Engineer: What is the target, and where is the site?

Analyst: It is endonuclease V from Bacillota, possibly just one domain. The site spans helices, a strand and nearby loops. Nothing here has been made or tested, so all structures and binding effects are predictions.

Engineer: The target sequence is: MKGITAACFDVYYHEDYAKSCCVVFKKEEGEGVLSDYSVIVREVEEYIPGQFYKRELPCILNVFNKVKEDVDLLITDSFVWLNNGKKGLGAHLYKALNYKIPVIGVAKTHFKDAENYEEVYRGESHSPLYVSSVGIDLKTASEFIKNLDGENRIPWVLKLVDKLSRQ

The starting nanobody, numbered sequentially along its chain, is: QVQLQESGGGLVQPGGSLRLSCAASGLTFNTNPMSWYRQAPGKERELVATTDYRQIFIQYADSVKGRFTISRDNAKNTVSLQMNSLKPEDTAVYYCNLKDDESPELVDYWGQGTQVTVSS

This is the structural model for those sequences.
């Protein structure tokens, strides 16, 4: 029996390019990294306030195009839902992949224009992670994030993909 | 109301080529992924190719890789399938598909289909 295979993403922006990274890992009796992927994206769109996804979504799609594993779940450093039913990055990703793969958004800081998320506390931290989802029940998504490996607020695998994007 | 209309099917000999086209109407701004499916008699409908709005994430069925190319023209709201090196096994009705989430629920839209027949 196969466990859950998940992919998490992070993008780091430089002056002339973005480095987009993806870590694929399996969640069973413990966590194991299966692969990591990175790509340099040179035609990065300008940041537009209120339309963050337009800059980051192409970067995520570019690196996901490299992934060879069958992925059951995607994790982004973002909110899935914004105010008034607007899509955040995670919902746009879900749509772009033809609604095939559930997306969990894990934001590290509060955003006043976000909605339909849960606060998840990990380790001894008094600051939560802000978990949102599409294509998977929000309570199930929150439990998945809560049970990821690592003793600190931020799961180990999410720290790994962040580190890779900065290198 | 969203409508999809396929064209470009027909009879072709093995090794030949066809180009299918699908026009989408009833959407002011179509950012949905678009796909081609096919169905041979007595078989289930299967995915042939799909592309996202920006044509960054493109997938093909293993049976058509290297022979078929999906593309889209967002200004005209069309998706196309260039089919090269056609084989008798490619004989099927080809359907254009998009999914729309304008609310309240995700809705599948299908064209009427266009017949492709590969025969000597």
């Amino acid at each position: 029996m196969k466990g859950i295979t998940a992919a998490c993403f992070d993008v780091y922006y430089h002056e002339d390019y973005a480095k987009s990274c993806c870590v694929v890992f399996k969640k069973e009796e413990g966590e194991g990294v299966l692969s990591d992927y990175s790509v340099i994206v040179r035609e990065v769109e300008e940041y537009i306030p209120g339309q963050f996804y337009k800059r980051e979504l192409p970067c995520i799609l570019n690196v996901f195009n490299k992934v060879k594993e069958d992925v059951d779940l995607l994790i982004t450093d973002s909110f899935v839902w914004l105010n008034n039913g607007k899509k955040g990055l995670g919902a746009h990703l879900y749509k772009a992949l033809n609604y095939k793969i559930p997306v969990i958004g894990v934001a590290k800081t509060h955003f006043k224009d976000a909605e339909n998320y849960e606060e998840v506390y990990r380790g001894e931290s008094h600051s939560p992670l802000y978990v949102s989802s599409v294509g998977i029940d929000l309570k199930t998504a929150s439990e998945f994030i809560k049970n990821l490996d690592g003793e600190n607020r931020i799961p180990w695998v999410l720290k790994l993909v962040d580190k890779l994007s900065r290198q | 109301q969203v409508q999809l209309q396929e064209s470009g099917g027909g009879l072709v000999q093995p090794g030949g080529s066809l180009r299918l086209s699908c026009a989408a109407s009833g959407l002011t701004f179509n950012t949905n992924p678009m796909s081609w499916y096919r169905q041979a008699p007595g078989k289930e409908r299967e995915l042939v190719a799909t592309t996202d709005y920006r044509q960054i994430f493109i997938q093909y069925a293993d049976s058509v890789k290297g022979r078929f190319t999906i593309s889209r023209d967002n200004a005209k709201n069309t998706v196309s399938l260039q089919m090269n090196s056609l084989k008798p096994e490619d004989t099927a009705v080809y359907y254009c598909n998009l999914k729309d989430d304008e609310s309240p629920e995700l809705v599948d839209y299908w064209g009427q289909g266009t017949q492709v027949t590969v025969s000597s």

What about Asn32Asp with Phe57Trp?

Analyst: The binder's Asn32 grazes the target's Lys95 and Tyr99, while Phe57 rests against Phe64, Asn65 and Leu97. Predicted affinity is much lower, with no reliable pose. Either mutation could be responsible.

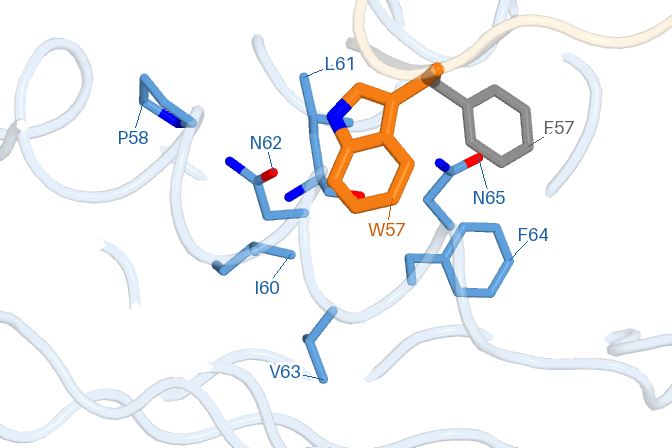
Phe57Trp overlaid on the earlier pose near target Leu61, Phe64 and Asn65, with the old side chain gray, the new one orange and target residues blue. Here and below, any dashes link polar atoms that lie close in one sampled model; the text follows the consensus of the predictions, so the two can differ.

Engineer: And Phe57Trp with Leu106Ile?

Analyst: Phe57 touches those same residues, and CDR3's Leu106 lies against target Tyr99. This is a better predicted binder and becomes the working design. Trp57 meets Phe64 and Leu97, Ile106 keeps Tyr99, and binder Lys99 gains target Asn98. The larger ring may suit that hydrophobic patch, though the mutations share the credit. Asn32Asp now looks like the earlier problem.

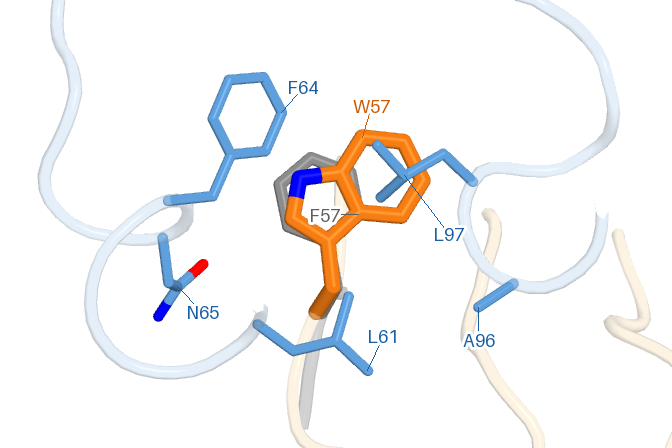
Phe57Trp beside target Phe64, Asn65 and Leu97.

Engineer: How do Ser35Leu and Lys99Glu fare?

Analyst: The binder's Ser35 hydrogen-bonds to target Asn98, and its Lys99 leans on Asn98 and Tyr99. Predicted affinity falls sharply, and the placement is uncertain. Losing the hydroxyl or reversing the charge could explain it.

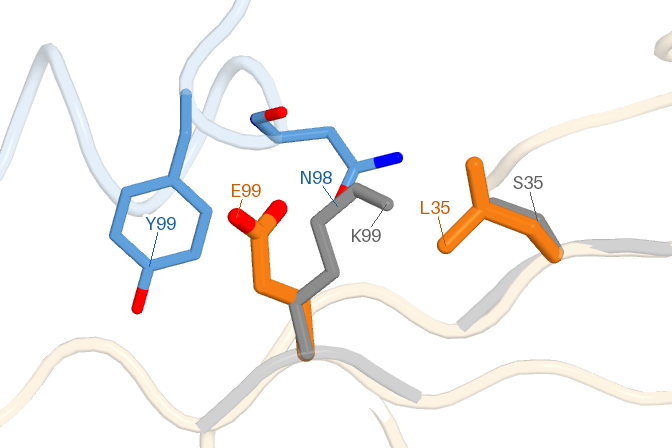
Ser35Leu and Lys99Glu on the earlier pose, by target Asn98 and Tyr99.

Engineer: What of Asp101Leu with Ile106Glu?

Analyst: Binder Asp101 forms a salt bridge with target Lys87 and a hydrogen bond to Tyr99, which Ile106 also touches. The candidate is a far poorer predicted binder, without a dependable pose. Leucine cannot make those polar bonds, and glutamate may suit the aromatic ring badly.

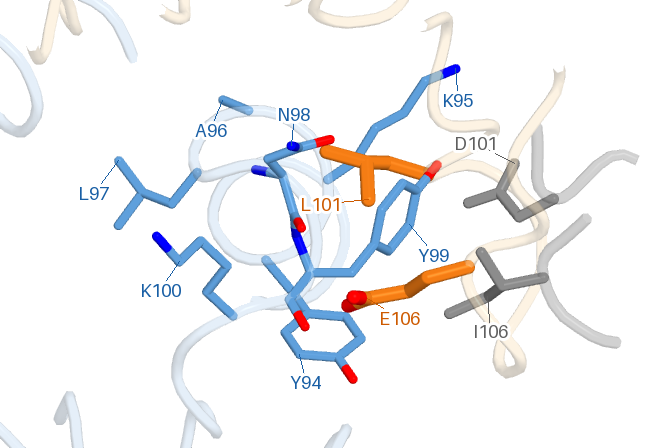
Asp101Leu and Ile106Glu on the earlier pose, near target Lys95 and Tyr99.

Engineer: And Asn30Asp with Thr31Asp, in CDR1?

Analyst: Asn30 has no lasting contact, and Thr31 hydrogen-bonds to target Lys95. Predicted affinity is higher, so both enter the working design. Asp30 makes a backbone hydrogen bond to Lys95, while Asp31 touches it and hydrogen-bonds to His92. Binder Asp100 and Asp101 gain salt bridges to Lys95, and Asp101 adds a backbone bond to Tyr99. Negative charge probably complements this basic patch.

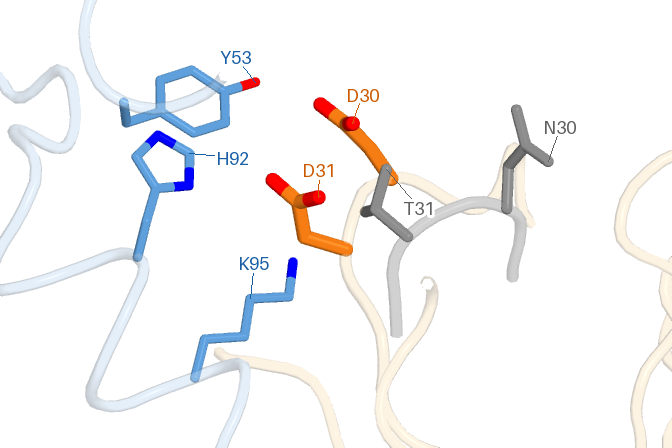
Asn30Asp and Thr31Asp near target His92 and Lys95.

Engineer: What happens with Asn32Tyr and Asp52Ile?

Analyst: Asn32 now sits against target Lys95, and Asp52 brushes Leu61 and Ala96. The pair gives much lower predicted affinity and no trustworthy pose. Both replacements are bulkier and might crowd the interface.

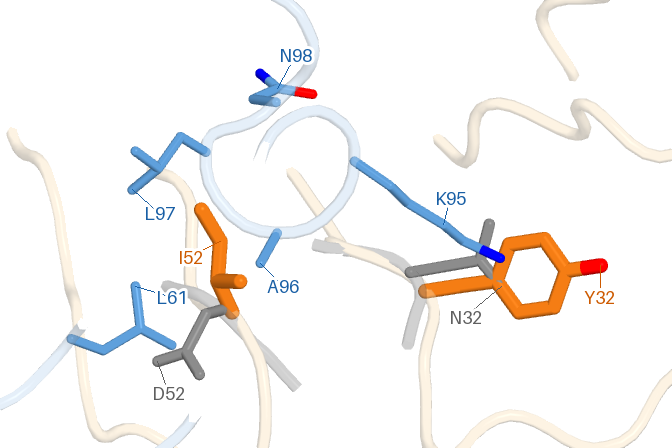
Asn32Tyr and Asp52Ile near target Leu61, Lys95 and Ala96.

Engineer: Suppose Asp31Thr comes with Asp101Leu?

Analyst: Asp31 contacts target His92 and Lys95, while Asp101 bonds with Lys87, Lys95 and Tyr99. That makes a much poorer predicted binder, with no settled pose. Thr31 was tolerated earlier, so losing Asp101's carboxylate is the likelier cause.

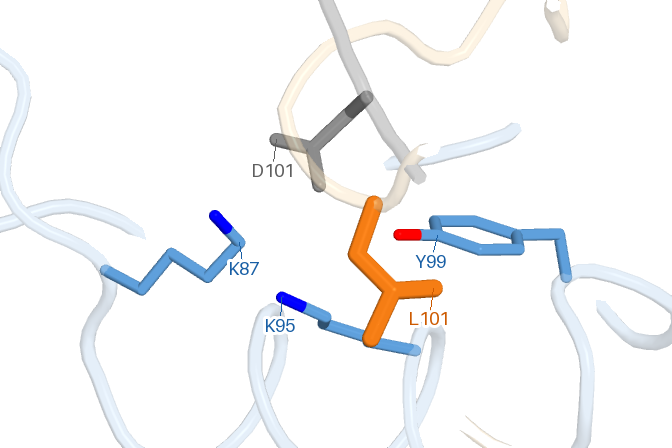
Asp101Leu on the earlier pose, beside target Lys87, Lys95 and Tyr99.

Engineer: How about Pro33Asp and Arg54Trp?

Analyst: Pro33 nestles against target Lys95 and Asn98. Arg54 touches Pro58 and, in the starting design, pairs with Glu45. Predicted affinity drops steeply, and the pose is unresolved. Proline's rigidity or arginine's charge may be needed.

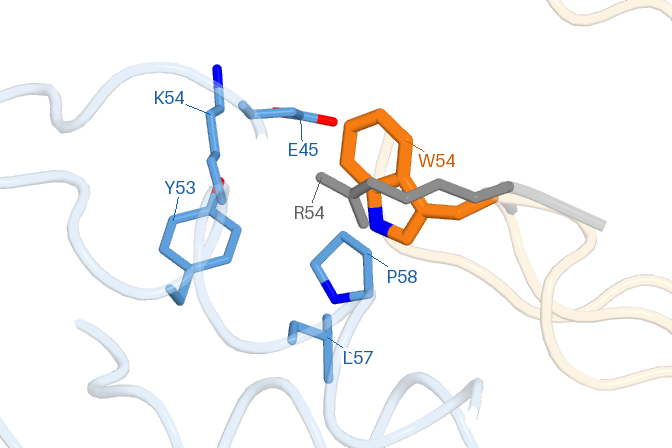
Arg54Trp on the earlier pose, near target Glu45 and Pro58.

Engineer: And Trp57Ile with Asp101Leu?

Analyst: Trp57 covers target Phe64 and Leu97, and Asp101 engages Lys87, Lys95 and Tyr99. Predicted affinity is far lower, again without a credible pose. Every candidate with Leu101 fares this way, so isoleucine's own effect is unclear.

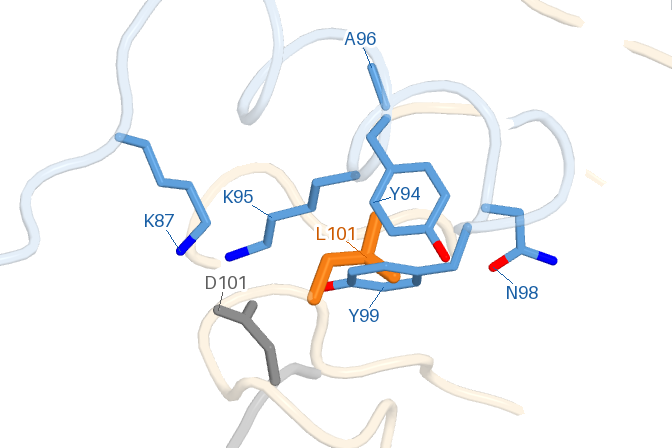
Asp101Leu on the earlier pose, among target Lys87, Lys95 and Tyr99.

Engineer: What do Gln55Gly and Pro104Asp do?

Analyst: Neither original residue holds a steady contact. The result is a better predicted binder, the new working design. The replacements also stay clear of the target, but binder Ser35 hydrogen-bonds to Asn98, and Asp52 settles against Leu61 and Ala96. Asp30 and Asp31 lose their hydrogen bonds, and Asn32 loosens from Lys95. The contacts offer no clear explanation, though the loops may adjust.

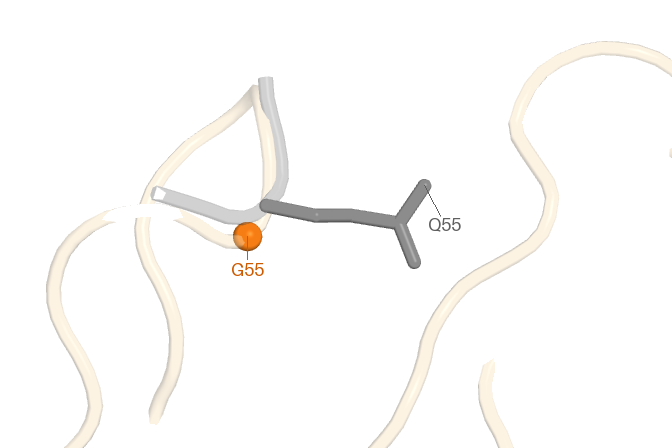
Gln55Gly, with no target residue close enough to draw.

Engineer: What about Asp101Glu with Ile106Leu?

Analyst: Asp101 pairs with target Lys87 and hydrogen-bonds to Tyr99, against which Ile106 rests. Predicted affinity is much lower, with no convincing pose. Leu106 was present at the start, which suggests that aspartate's short reach at 101 matters as well as its charge.

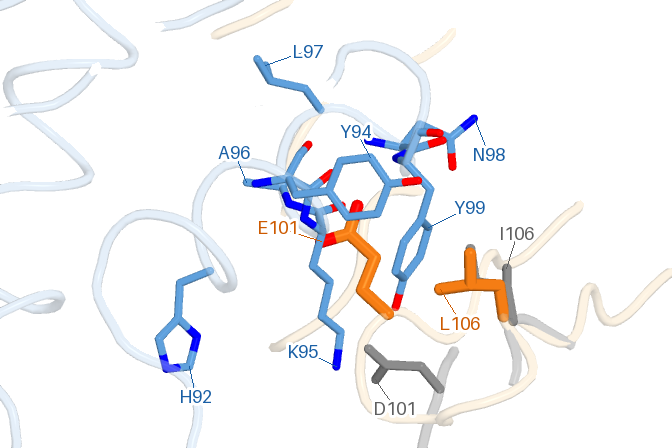
Asp101Glu and Ile106Leu on the earlier pose, near target Lys95 and Tyr99.

Engineer: And Asn32Asp with Ile56Pro?

Analyst: Asn32 skims target Lys95. Ile56 fits against Pro58, Leu61 and Asn62, with a backbone hydrogen bond to Asn65. A far poorer predicted binder results, its placement uncertain. Proline could distort that backbone, but Asp32 is already suspect.

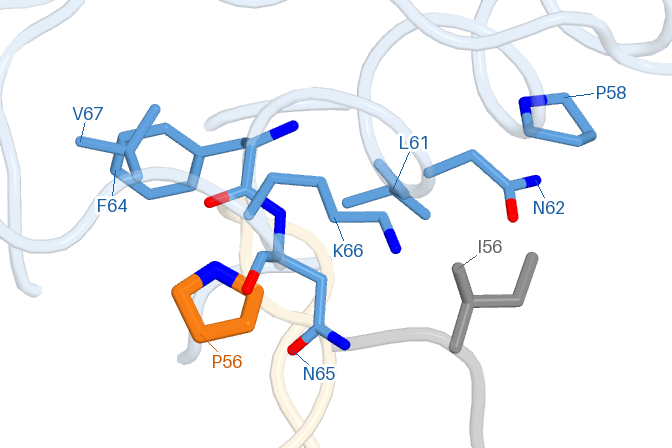
Ile56Pro on the earlier pose, by target Pro58, Leu61, Asn62 and Asn65.

Engineer: How does Tyr53Trp with Trp57Met compare?

Analyst: Binder Tyr53 contacts target Leu57, Leu61 and Ala96, while Trp57 meets Phe64, Asn65 and Leu97. Predicted affinity is far lower. Trp53 loses Leu61, which Met57 adds to its contacts. The hydrogen bonds from binder Ser35 to Asn98, and from the Ile56 and Ile58 backbone to Asn65, disappear. The reshaped side chains may shift CDR2 out of position.

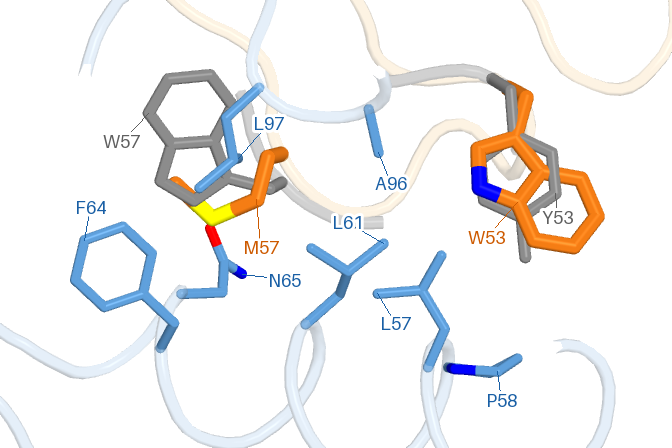
Tyr53Trp and Trp57Met against target Leu57, Leu61, Phe64 and Leu97.

Engineer: What of Tyr53Phe with Ile56Val?

Analyst: Tyr53 lies on target Leu57, Leu61 and Ala96, and Ile56 on Pro58, Leu61 and Asn62. This is a much poorer predicted binder. Phe53 keeps the same partners and Val56 retains the backbone bond to Asn65, but Val56 no longer reaches Pro58. That gap or the missing hydroxyl may matter, though the contacts hardly explain so large a drop.

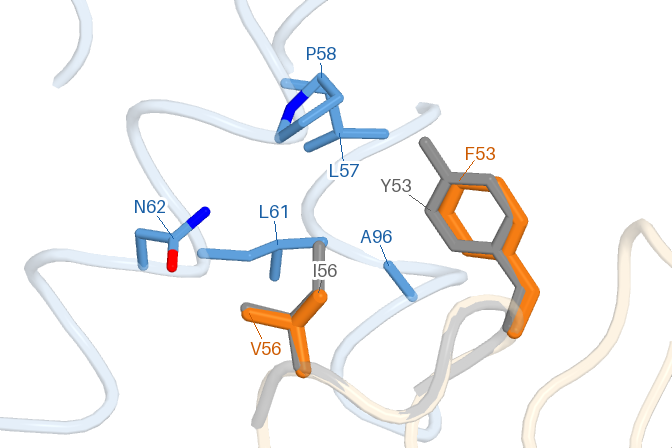
Tyr53Phe and Ile56Val beside target Leu57, Pro58 and Leu61.

Engineer: And Pro33Leu with Arg54Asn?

Analyst: Pro33 touches target Lys95 and Asn98, and Arg54 forms a salt bridge with Glu45. Predicted affinity is much lower, and no firm pose emerges. Asparagine cannot supply the charge, and leucine may fit poorly. These positions again change together, so their effects are inseparable.

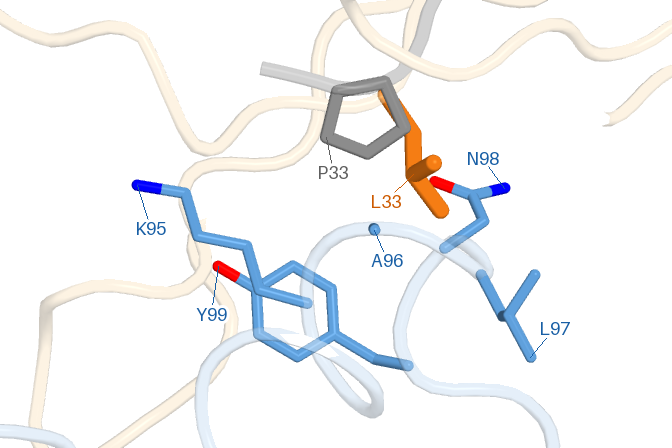
Pro33Leu on the earlier pose, near target Lys95 and Asn98.

Engineer: What about Asp31Glu with Ile58Thr?

Analyst: Asp31 only brushes target Lys95, and Ile58's backbone hydrogen-bonds to Asn65. Predicted affinity is higher, and the working design takes both. Glu31 and Thr58 make the same contacts as before, leaving the gain unexplained.

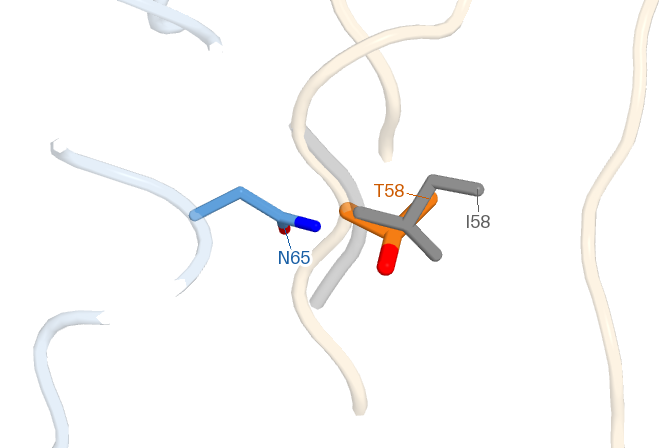
Ile58Thr beside target Asn65.

Engineer: Which design is best overall?

Analyst: That one, carrying Asn30Asp, Thr31Glu, Gln55Gly, Phe57Trp, Ile58Thr, Pro104Asp and Leu106Ile relative to the start. Its predicted affinity is far higher than the starting design's, and its interface is modelled with confidence.

Its sequence is: QVQLQESGGGLVQPGGSLRLSCAASGLTFDENPMSWYRQAPGKERELVATTDYRGIWTQYADSVKGRFTISRDNAKNTVSLQMNSLKPEDTAVYYCNLKDDESDEIVDYWGQGTQVTVSS

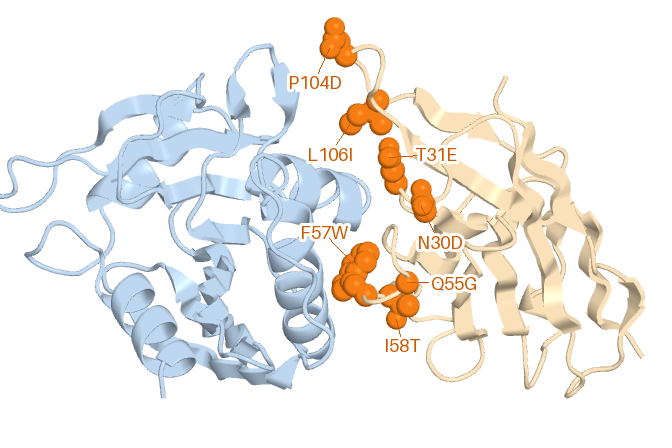
The final complex, with the target pale blue, the binder pale orange and side chains that differ from the start as orange spheres.

Engineer: So what does this target want from a binder?

Analyst: The predictions favor hydrophobic CDR2 side chains against the target's helices: Tyr53 on Leu57, Leu61 and Ala96, Ile56 reaching Pro58, and Trp57 over Phe64 and Leu97. Nearby, binder Asp52 touches Leu61 and Ala96, positive Arg54 pairs with Glu45, and the backbone at 56 and 58 bonds to Asn65.

They also favor acidic residues facing the target's lysines, especially a short Asp101 for Lys87, Lys95 and Tyr99, with Asp100 joining it at Lys95. The binder's rigid Pro33, small polar Ser35, Lys99 and aliphatic Ile106 complete the contacts around target Asn98 and Tyr99.

They argue against replacing Asp101 or Asn32, disturbing the Pro33 and Arg54 pair, trimming Tyr53 and Ile56 together, or adding acid indiscriminately, since candidates with it at 32, 33, 99 or 106 are much poorer predicted binders. Because mutations come in pairs, each single-position preference remains an inference.